User: The target is a DUF2267 domain-containing protein from bacteria, and the binder is a nanobody.
Target sequence: MAEDRDPQRRSGAPQDEEHAEERRELSIEERRARRSAMRASQTYARFIDHLCDRGGMSPSVAQQAAVSVLCGLEQRIQAEESQDLEAQLPRKLTELLHRCERHDADPRPSKFGRDELLKLVGEDLALNPDAVEPVVRAVMDAVRHQISEGEAEDVSAQLPADIRHLWLPTM
Starting nanobody sequence: QVQLQESGGGLVQAGGSLRLSCAASGNIEDIFSPGWYRQAPGKEREFVAGIGKDLENYADSVKGRFTISRDNAKNTVYLQMNSLKPEDTAVYYCAAYDRGEFRRYWGQGTQVTVSS

Predicted starting complex, target first:
């Protein structure tokens, strides 16, 4: 627990001769940042657990799948929508997403549909393209569980119909 | 920087066998999600075999004939190709991720030619 590690809490009455004044002087901003990082780490863990359960993947594979799918998804929505989407995703995931070479590619790829998305994700994961759709759907489902309904609708509205079919829940 | 080098291609009669190797070198800590792809003249590159989601998987056209494997001590991935057909004629490429860079690397390819 982050609070159990806080020297300021444990050293509220410093008998320790290291002199706890500096250790006790965590600012309000530093304490808030530590709590925020803890919550972000827990949110990421829940996201990855969701993927491991839904996709039958190890955590390492789930992380790779999430990055690959989001990298492709964000190439198909406007930059402003990508920012809104990422604001609702776990920070660790968005940091990894920005390592994807295709994410900020110059020149941008041509507009692509479902088949090219599945091919690109399959290449990233070394999967037969015919086996990729369940992985893509699992990632998109995990993403929708992390974001507001309004944001999910905004993303849906920008996707071409064949990719939107992957984004929307199955009936 | 990571480099992938394919070897083991060549000319073989239909029904024969070849074993391709893909050696990784450079500053790589792990080969991750290794795979084999092929491109015949005038066609798009297509998936052949991979170790994806920690399991071997294969294109339908090669199931039962091709086997992917890896030797982590040598940073090498193999493709054993049996019962070769003229339709298997292509340039074969390997690809893999370097986990540290989250970057896909491709080899330069090795020619496989299967005569009838």
Where does the nanobody sit, and what holds it there?

Expert: Everything said here about structure and binding comes from computation, not from measurement. Residues are numbered sequentially along each chain, so the nanobody numbers follow no antibody scheme. The modelled site runs along target helices around S60–S68, L96–R102 and L120–L125, plus the loop at A126–N128. It mixes greasy residues (V61, L125, L127), acids (E101, E123, D124) and polar Q64. On the nanobody, CDR1 brings F32 against V61 and Q64, and S33 against Q64 and L125. CDR2 brings K53, D54, N57 and Y58 to S58, L127 and N128. CDR3 brings Y97 to Q64 and D124, F102 to Q63, R103 to E101, and R104 to E123 and D124. Framework F47 covers A126 to P129.

User: The starting design is the first incumbent. Take R99G, in CDR3. The arginine only grazes target S60. Does R99G cost us anything in predicted binding?

Expert: Yes, a great deal is lost in the prediction. The model no longer settles on a trustworthy arrangement, so there are no new contacts to read. R99's slight contact with S60 doesn't explain so large a drop. The incumbent stays.

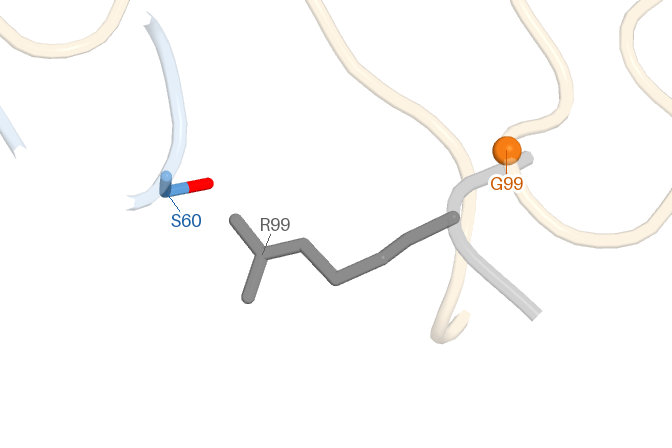
Close-up of R99G laid onto the earlier design's pose, with the old side chain in gray, the new one in orange and target residue S60 in blue. Dashes in these pictures mark polar contacts in a single prediction; only those that persist from model to model count as bonds in the text.

User: Next is D54A, in CDR2. D54 hydrogen-bonds to target S58. How would you describe the impact of D54A on predicted binding?

Expert: Strongly negative, most likely. Again no dependable pose emerges. Alanine's side chain can't hydrogen-bond, so losing the S58 partner is a plausible reason. The incumbent is unchanged.

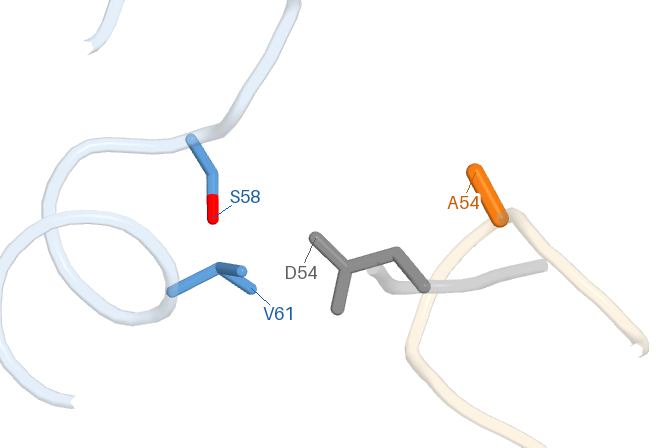
Close-up of D54A laid onto the earlier design's pose, with target residues S58 and V61.

User: Now a triple candidate: F32S and S33D in CDR1 with Y97G in CDR3. F32 packs against target V61 and Q64. S33 hydrogen-bonds to Q64 and touches L125. Y97 packs on Q64 and D124 and hydrogen-bonds to D124. Describe the change in predicted affinity.

Expert: Predicted affinity falls sharply, and the pose can't be trusted. Two aromatic side chains disappear at once, and S33D adds a negative charge in a region that includes target D124. Either could contribute, but the mutations arrive together and none can be blamed alone. The incumbent stays.

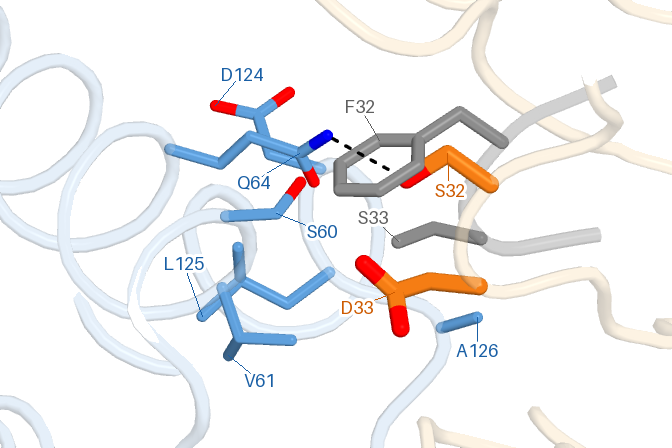
Close-up of F32S and S33D, with target residues S60, V61, Q64, D124, L125 and A126.

User: F102I changes one CDR3 residue. F102 packs on target Q63. Would you classify the variant as affinity-enhancing, affinity-reducing, or neutral toward the target?

Expert: Affinity-reducing by prediction, and by a wide margin, with no reliable pose left. Isoleucine is still greasy but lacks the aromatic ring, so the ring itself may matter here. The incumbent holds its place.

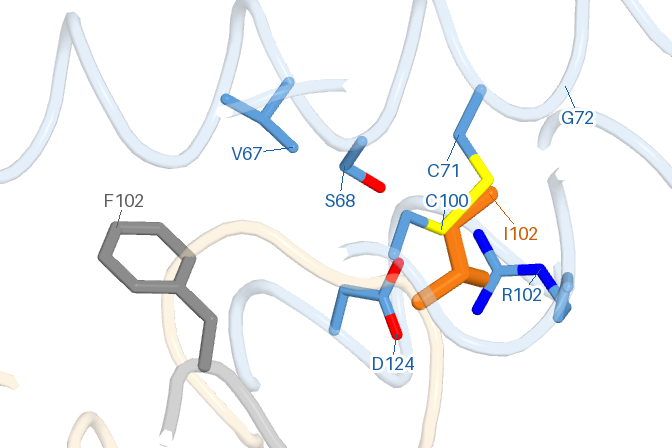
Close-up of F102I laid onto the earlier design's pose, with target residues V67, S68, C71, G72, C100, R102 and D124.

User: Back to CDR2 with K53I. K53 hydrogen-bonds to the backbone of target G55 and packs on M57, V61, L127 and V135. What does K53I do to predicted binding?

Expert: Nothing notable; it holds about steady. I53 gives up the hydrogen bond and the V135 contact but still packs on M57, V61 and L127. That retained greasy contact probably makes up for the lost polar one. With no clear gain, the mutation isn't carried forward.

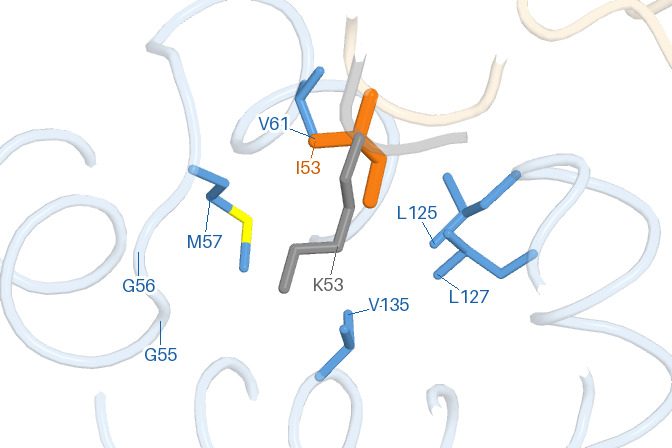
Close-up of K53I, with target residues G55, G56, M57, V61, L125, L127 and V135.

User: E101R reverses a charge in CDR3. The nanobody's E101 has no steady contact with the target. Does E101R cost us anything in predicted binding?

Expert: No, the prediction gains. The new R101 only grazes target R99, another positive residue, so the contacts don't explain the improvement. The candidate becomes the incumbent, and E101R is carried forward.

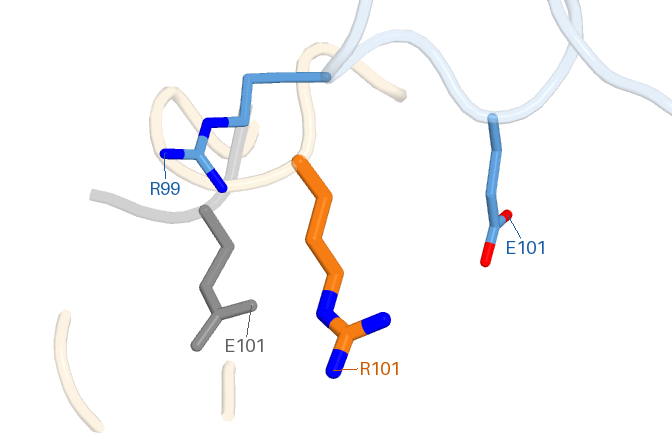
Close-up of E101R, with target residues R99 and E101.

User: On that new incumbent, consider P34M at the end of CDR1. P34 barely reaches target A126. How would you describe the impact of P34M on predicted binding?

Expert: Positive, most likely. M34 touches A126 no more than proline did, but its surroundings shift. F32 now also packs on target L125, S33 hydrogen-bonds to the backbone of D124 instead of to Q64, and Y97 gains a hydrogen bond to Q64. The salt bridge from R45 to E123 and the backbone pairing of G52 with A126 are lost. The benefit is therefore probably indirect, perhaps because replacing a rigid proline lets CDR1 settle differently. P34M joins E101R in the incumbent.

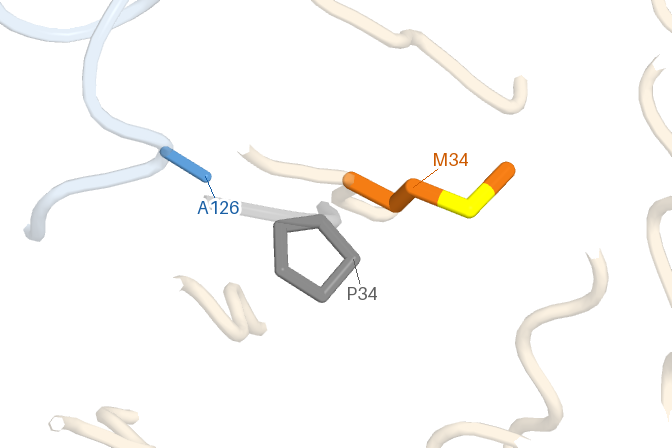
Close-up of P34M, with target residue A126.

User: Let's revisit R99G in this background. The nanobody's R99 now hydrogen-bonds to target S60 and packs on Q64. Describe the change in predicted affinity.

Expert: Predicted affinity holds roughly steady, unlike the same mutation in the starting design. G99 has no side chain to offer, but its backbone hydrogen-bonds to Q64, and F102 moves onto Q64 as Y97 loses its hydrogen bond there. These exchanges may balance out. The incumbent keeps R99.

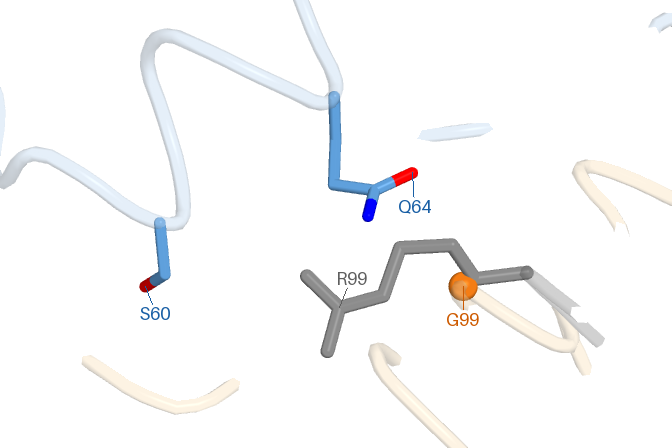
Close-up of R99G, with target residues S60 and Q64.

User: The next candidate joins D54A, R99G and G100Y. D54 hydrogen-bonds to target S58 and packs on V61, R99 contacts S60 and Q64, and G100 makes a backbone hydrogen bond to target R99. How would you classify it: affinity-enhancing, affinity-reducing, or neutral?

Expert: Neutral, by prediction. A54 has no steady contact, G99 pairs through its backbone with Q64, and Y100 packs on target R99. F102 gains Q64, while Y97 loses it and S33 loses L125. The new CDR3 contacts may offset the loss at D54, but the trio can't be separated. The incumbent remains.

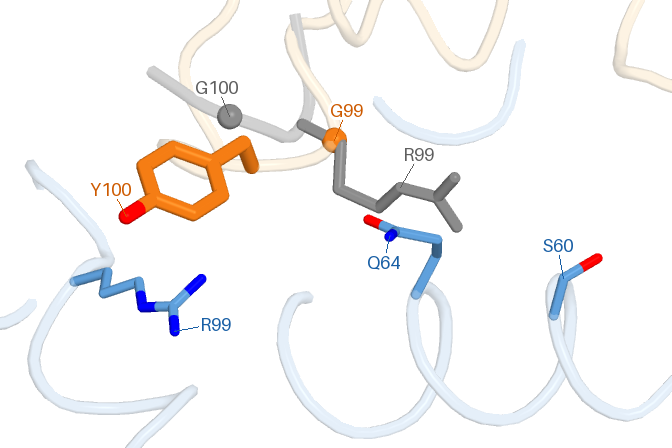
Close-up of R99G and G100Y, with target residues S60, Q64 and R99.

User: What does R99H do to predicted binding? The arginine it replaces still hydrogen-bonds to target S60 and packs on Q64.

Expert: It weakens it. H99 hydrogen-bonds to Q64 but loses S60 and the packing. Since R99G also gives up S60 at no clear cost in this background, that loss alone can't be the explanation, and the contacts leave the question open. The incumbent stays.

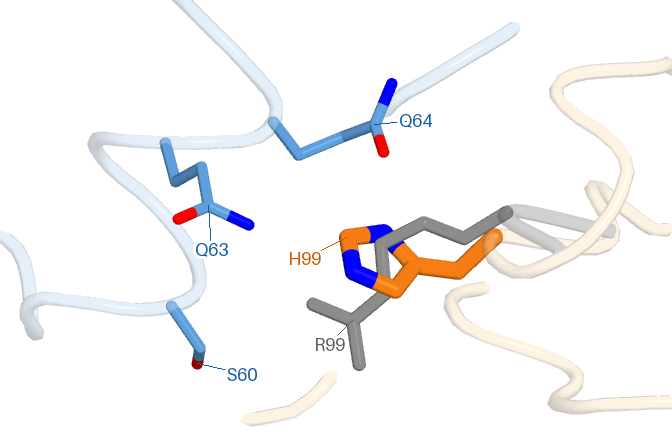
Close-up of R99H, with target residues S60, Q63 and Q64.

User: Another triple: F32L in CDR1, with Y97M and G100D in CDR3. F32 packs on target V61, Q64 and L125. Y97 packs on Q64 and D124 and hydrogen-bonds to Q64. G100 pairs through its backbone with target R99. Does this cost us anything in predicted binding?

Expert: Yes, heavily, and the model finds no pose worth trusting. Leucine and methionine stay greasy but lack aromatic rings, which may be part of the problem. G100D is changed too, so the blame can't be divided. The incumbent is untouched.

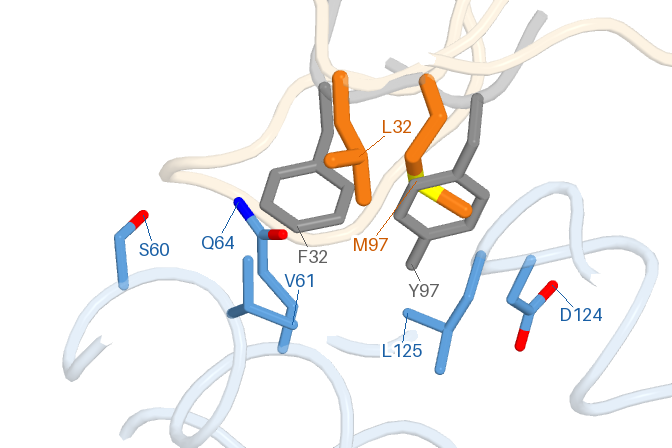
Close-up of F32L and Y97M, with target residues S60, V61, Q64, D124 and L125.

User: Now G52N in CDR2 with R99G and G100Y in CDR3. G52 has no steady target contact, while R99 and G100 have the contacts already described. How would you describe the impact on predicted binding?

Expert: Positive, most likely. N52 hydrogen-bonds to the backbone of target L125, G99 pairs through its backbone with Q64, and Y100 packs on target R99. D54 also gains a hydrogen bond to the backbone of S58, though Y97 loses its contacts with Q64. The polar reach of N52 is a likely contributor, but no candidate tests it alone. All three mutations are carried forward, alongside E101R and P34M.

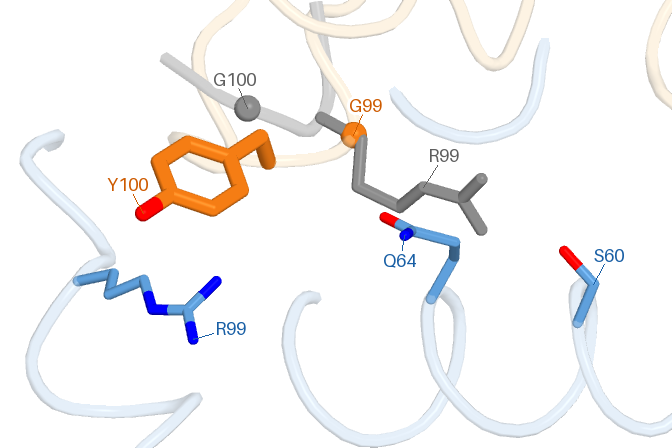
Close-up of R99G and G100Y, with target residues S60, Q64 and R99.

User: Y100H then alters the tyrosine just adopted, which packs on target R99. Describe the change in predicted affinity.

Expert: Predicted affinity stays about level. H100 trades the packing for hydrogen bonds to target R99, from both its backbone and its side chain. One kind of contact seems to stand in for the other. The incumbent keeps Y100.

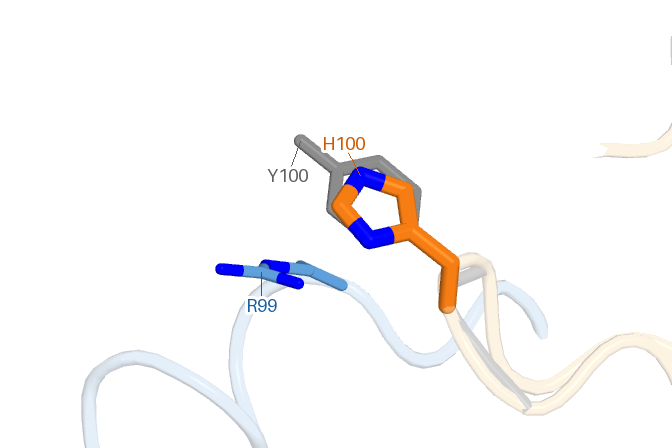
Close-up of Y100H, with target residue R99.

User: Next, K53E and D54V in CDR2 with Y100R in CDR3. K53 now only grazes target S60 and V61, D54 hydrogen-bonds to S58 and packs on S58 and V61, and Y100 packs on target R99. Would you call this affinity-enhancing, affinity-reducing, or neutral?

Expert: Neutral, by prediction. E53 hydrogen-bonds to S58 and S60, V54 keeps only its packing on V61, and R100 pairs through its backbone with target R99. E53 may replace the polar contact that D54 gave up, though the three effects can't be told apart. The incumbent stays.

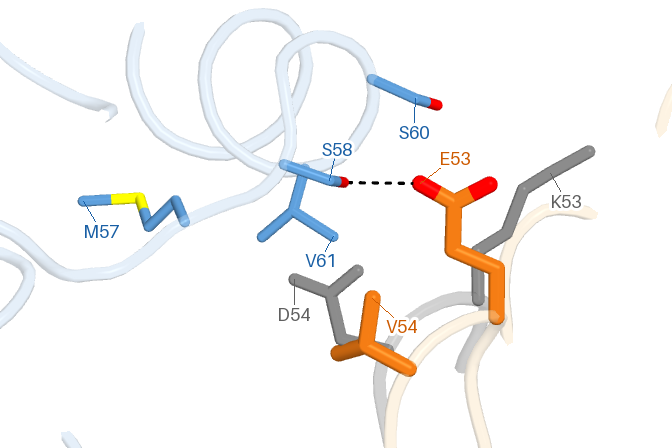
Close-up of K53E and D54V, with target residues M57, S58, S60 and V61.

User: I51L is a small change in CDR2, where I51 barely meets target A126. What does it do to predicted binding?

Expert: Nothing notable; binding is expected to hold. L51 grazes A126 just as lightly, and the two side chains are alike in size and greasiness. The incumbent doesn't change.

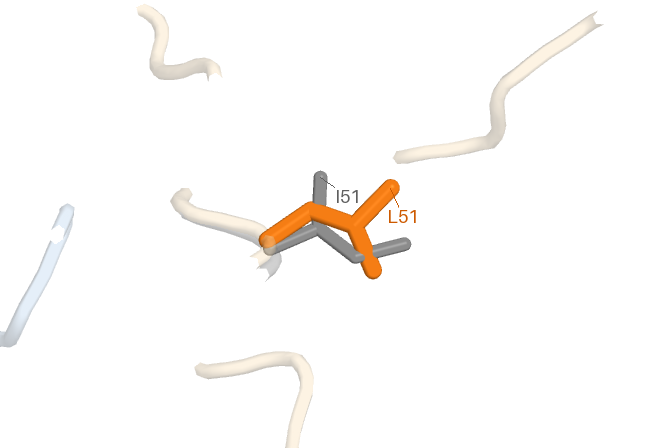
Close-up of I51L, with no target residue close enough to be drawn.

User: And M34L, at the CDR1 position that was once proline? M34 only brushes target A126. Does M34L cost us anything in predicted binding?

Expert: No real cost; predicted binding holds. L34 makes the same faint contact, and both side chains are greasy and flexible. M34 remains in the incumbent.

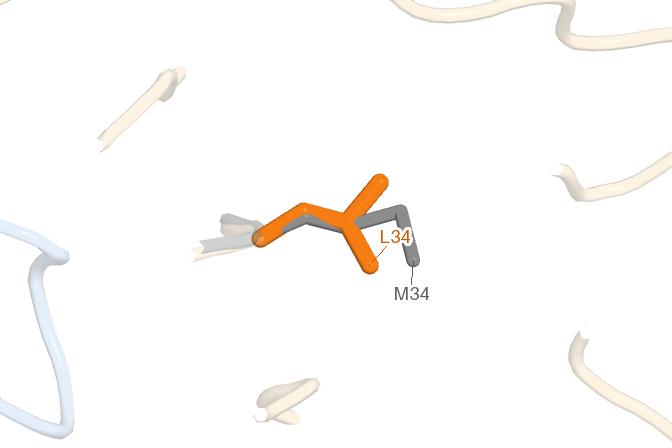
Close-up of M34L, with no target residue close enough to be drawn.

User: Which design finishes as the best, and how does it compare with the start?

Expert: It's the incumbent carrying P34M, G52N, R99G, G100Y and E101R, predicted to be far better than the starting design, with a confident modelled interface.
Final nanobody sequence: QVQLQESGGGLVQAGGSLRLSCAASGNIEDIFSMGWYRQAPGKEREFVAGINKDLENYADSVKGRFTISRDNAKNTVYLQMNSLKPEDTAVYYCAAYDGYRFRRYWGQGTQVTVSS

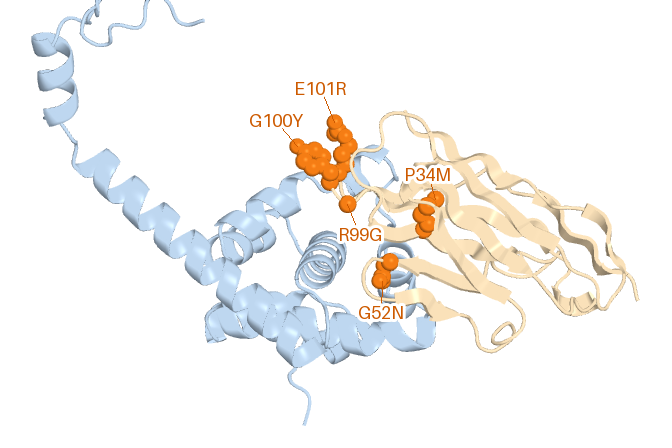
The whole final complex, with the target in pale blue, the nanobody in pale orange and the side chains that differ from the start as orange spheres.

User: So what does this target want from a binder?

Expert: The predictions favor aromatic side chains at F32, Y97 and F102. In the final model F32 covers V61, Q64 and L125, Y97 packs on D124, and F102 reaches Q64, V67, L96, R99 and C100 of the target. F102I alone is predicted to be very costly. The evidence for F32 and Y97 comes only from combined mutations.

Near the acids, positive charge looks suitable: R103 pairs with target E101, and R104 with E123 and D124. N57 and Y58 hydrogen-bond along the A126–N128 loop, and F47 packs beside them. None of these five is tested by mutation, so their importance is read from contacts alone.

In CDR2, a polar side chain at 52 that reaches the L125 backbone looks promising but is unproven by itself. Keeping D54 near S58 is the safer choice: D54A is very damaging in the starting design, though changes there are tolerated in later combinations. Position 53 accepts isoleucine, and glutamate in company.

Position 99 depends on its background: glycine fails in the start and is tolerated later, while histidine is disfavored. Position 100 accepts tyrosine or histidine, and position 34 favors methionine or leucine over proline. Above all, avoid trimming the aromatic residues, and be wary of adding negative charge near D124, a caution that rests on a combined candidate.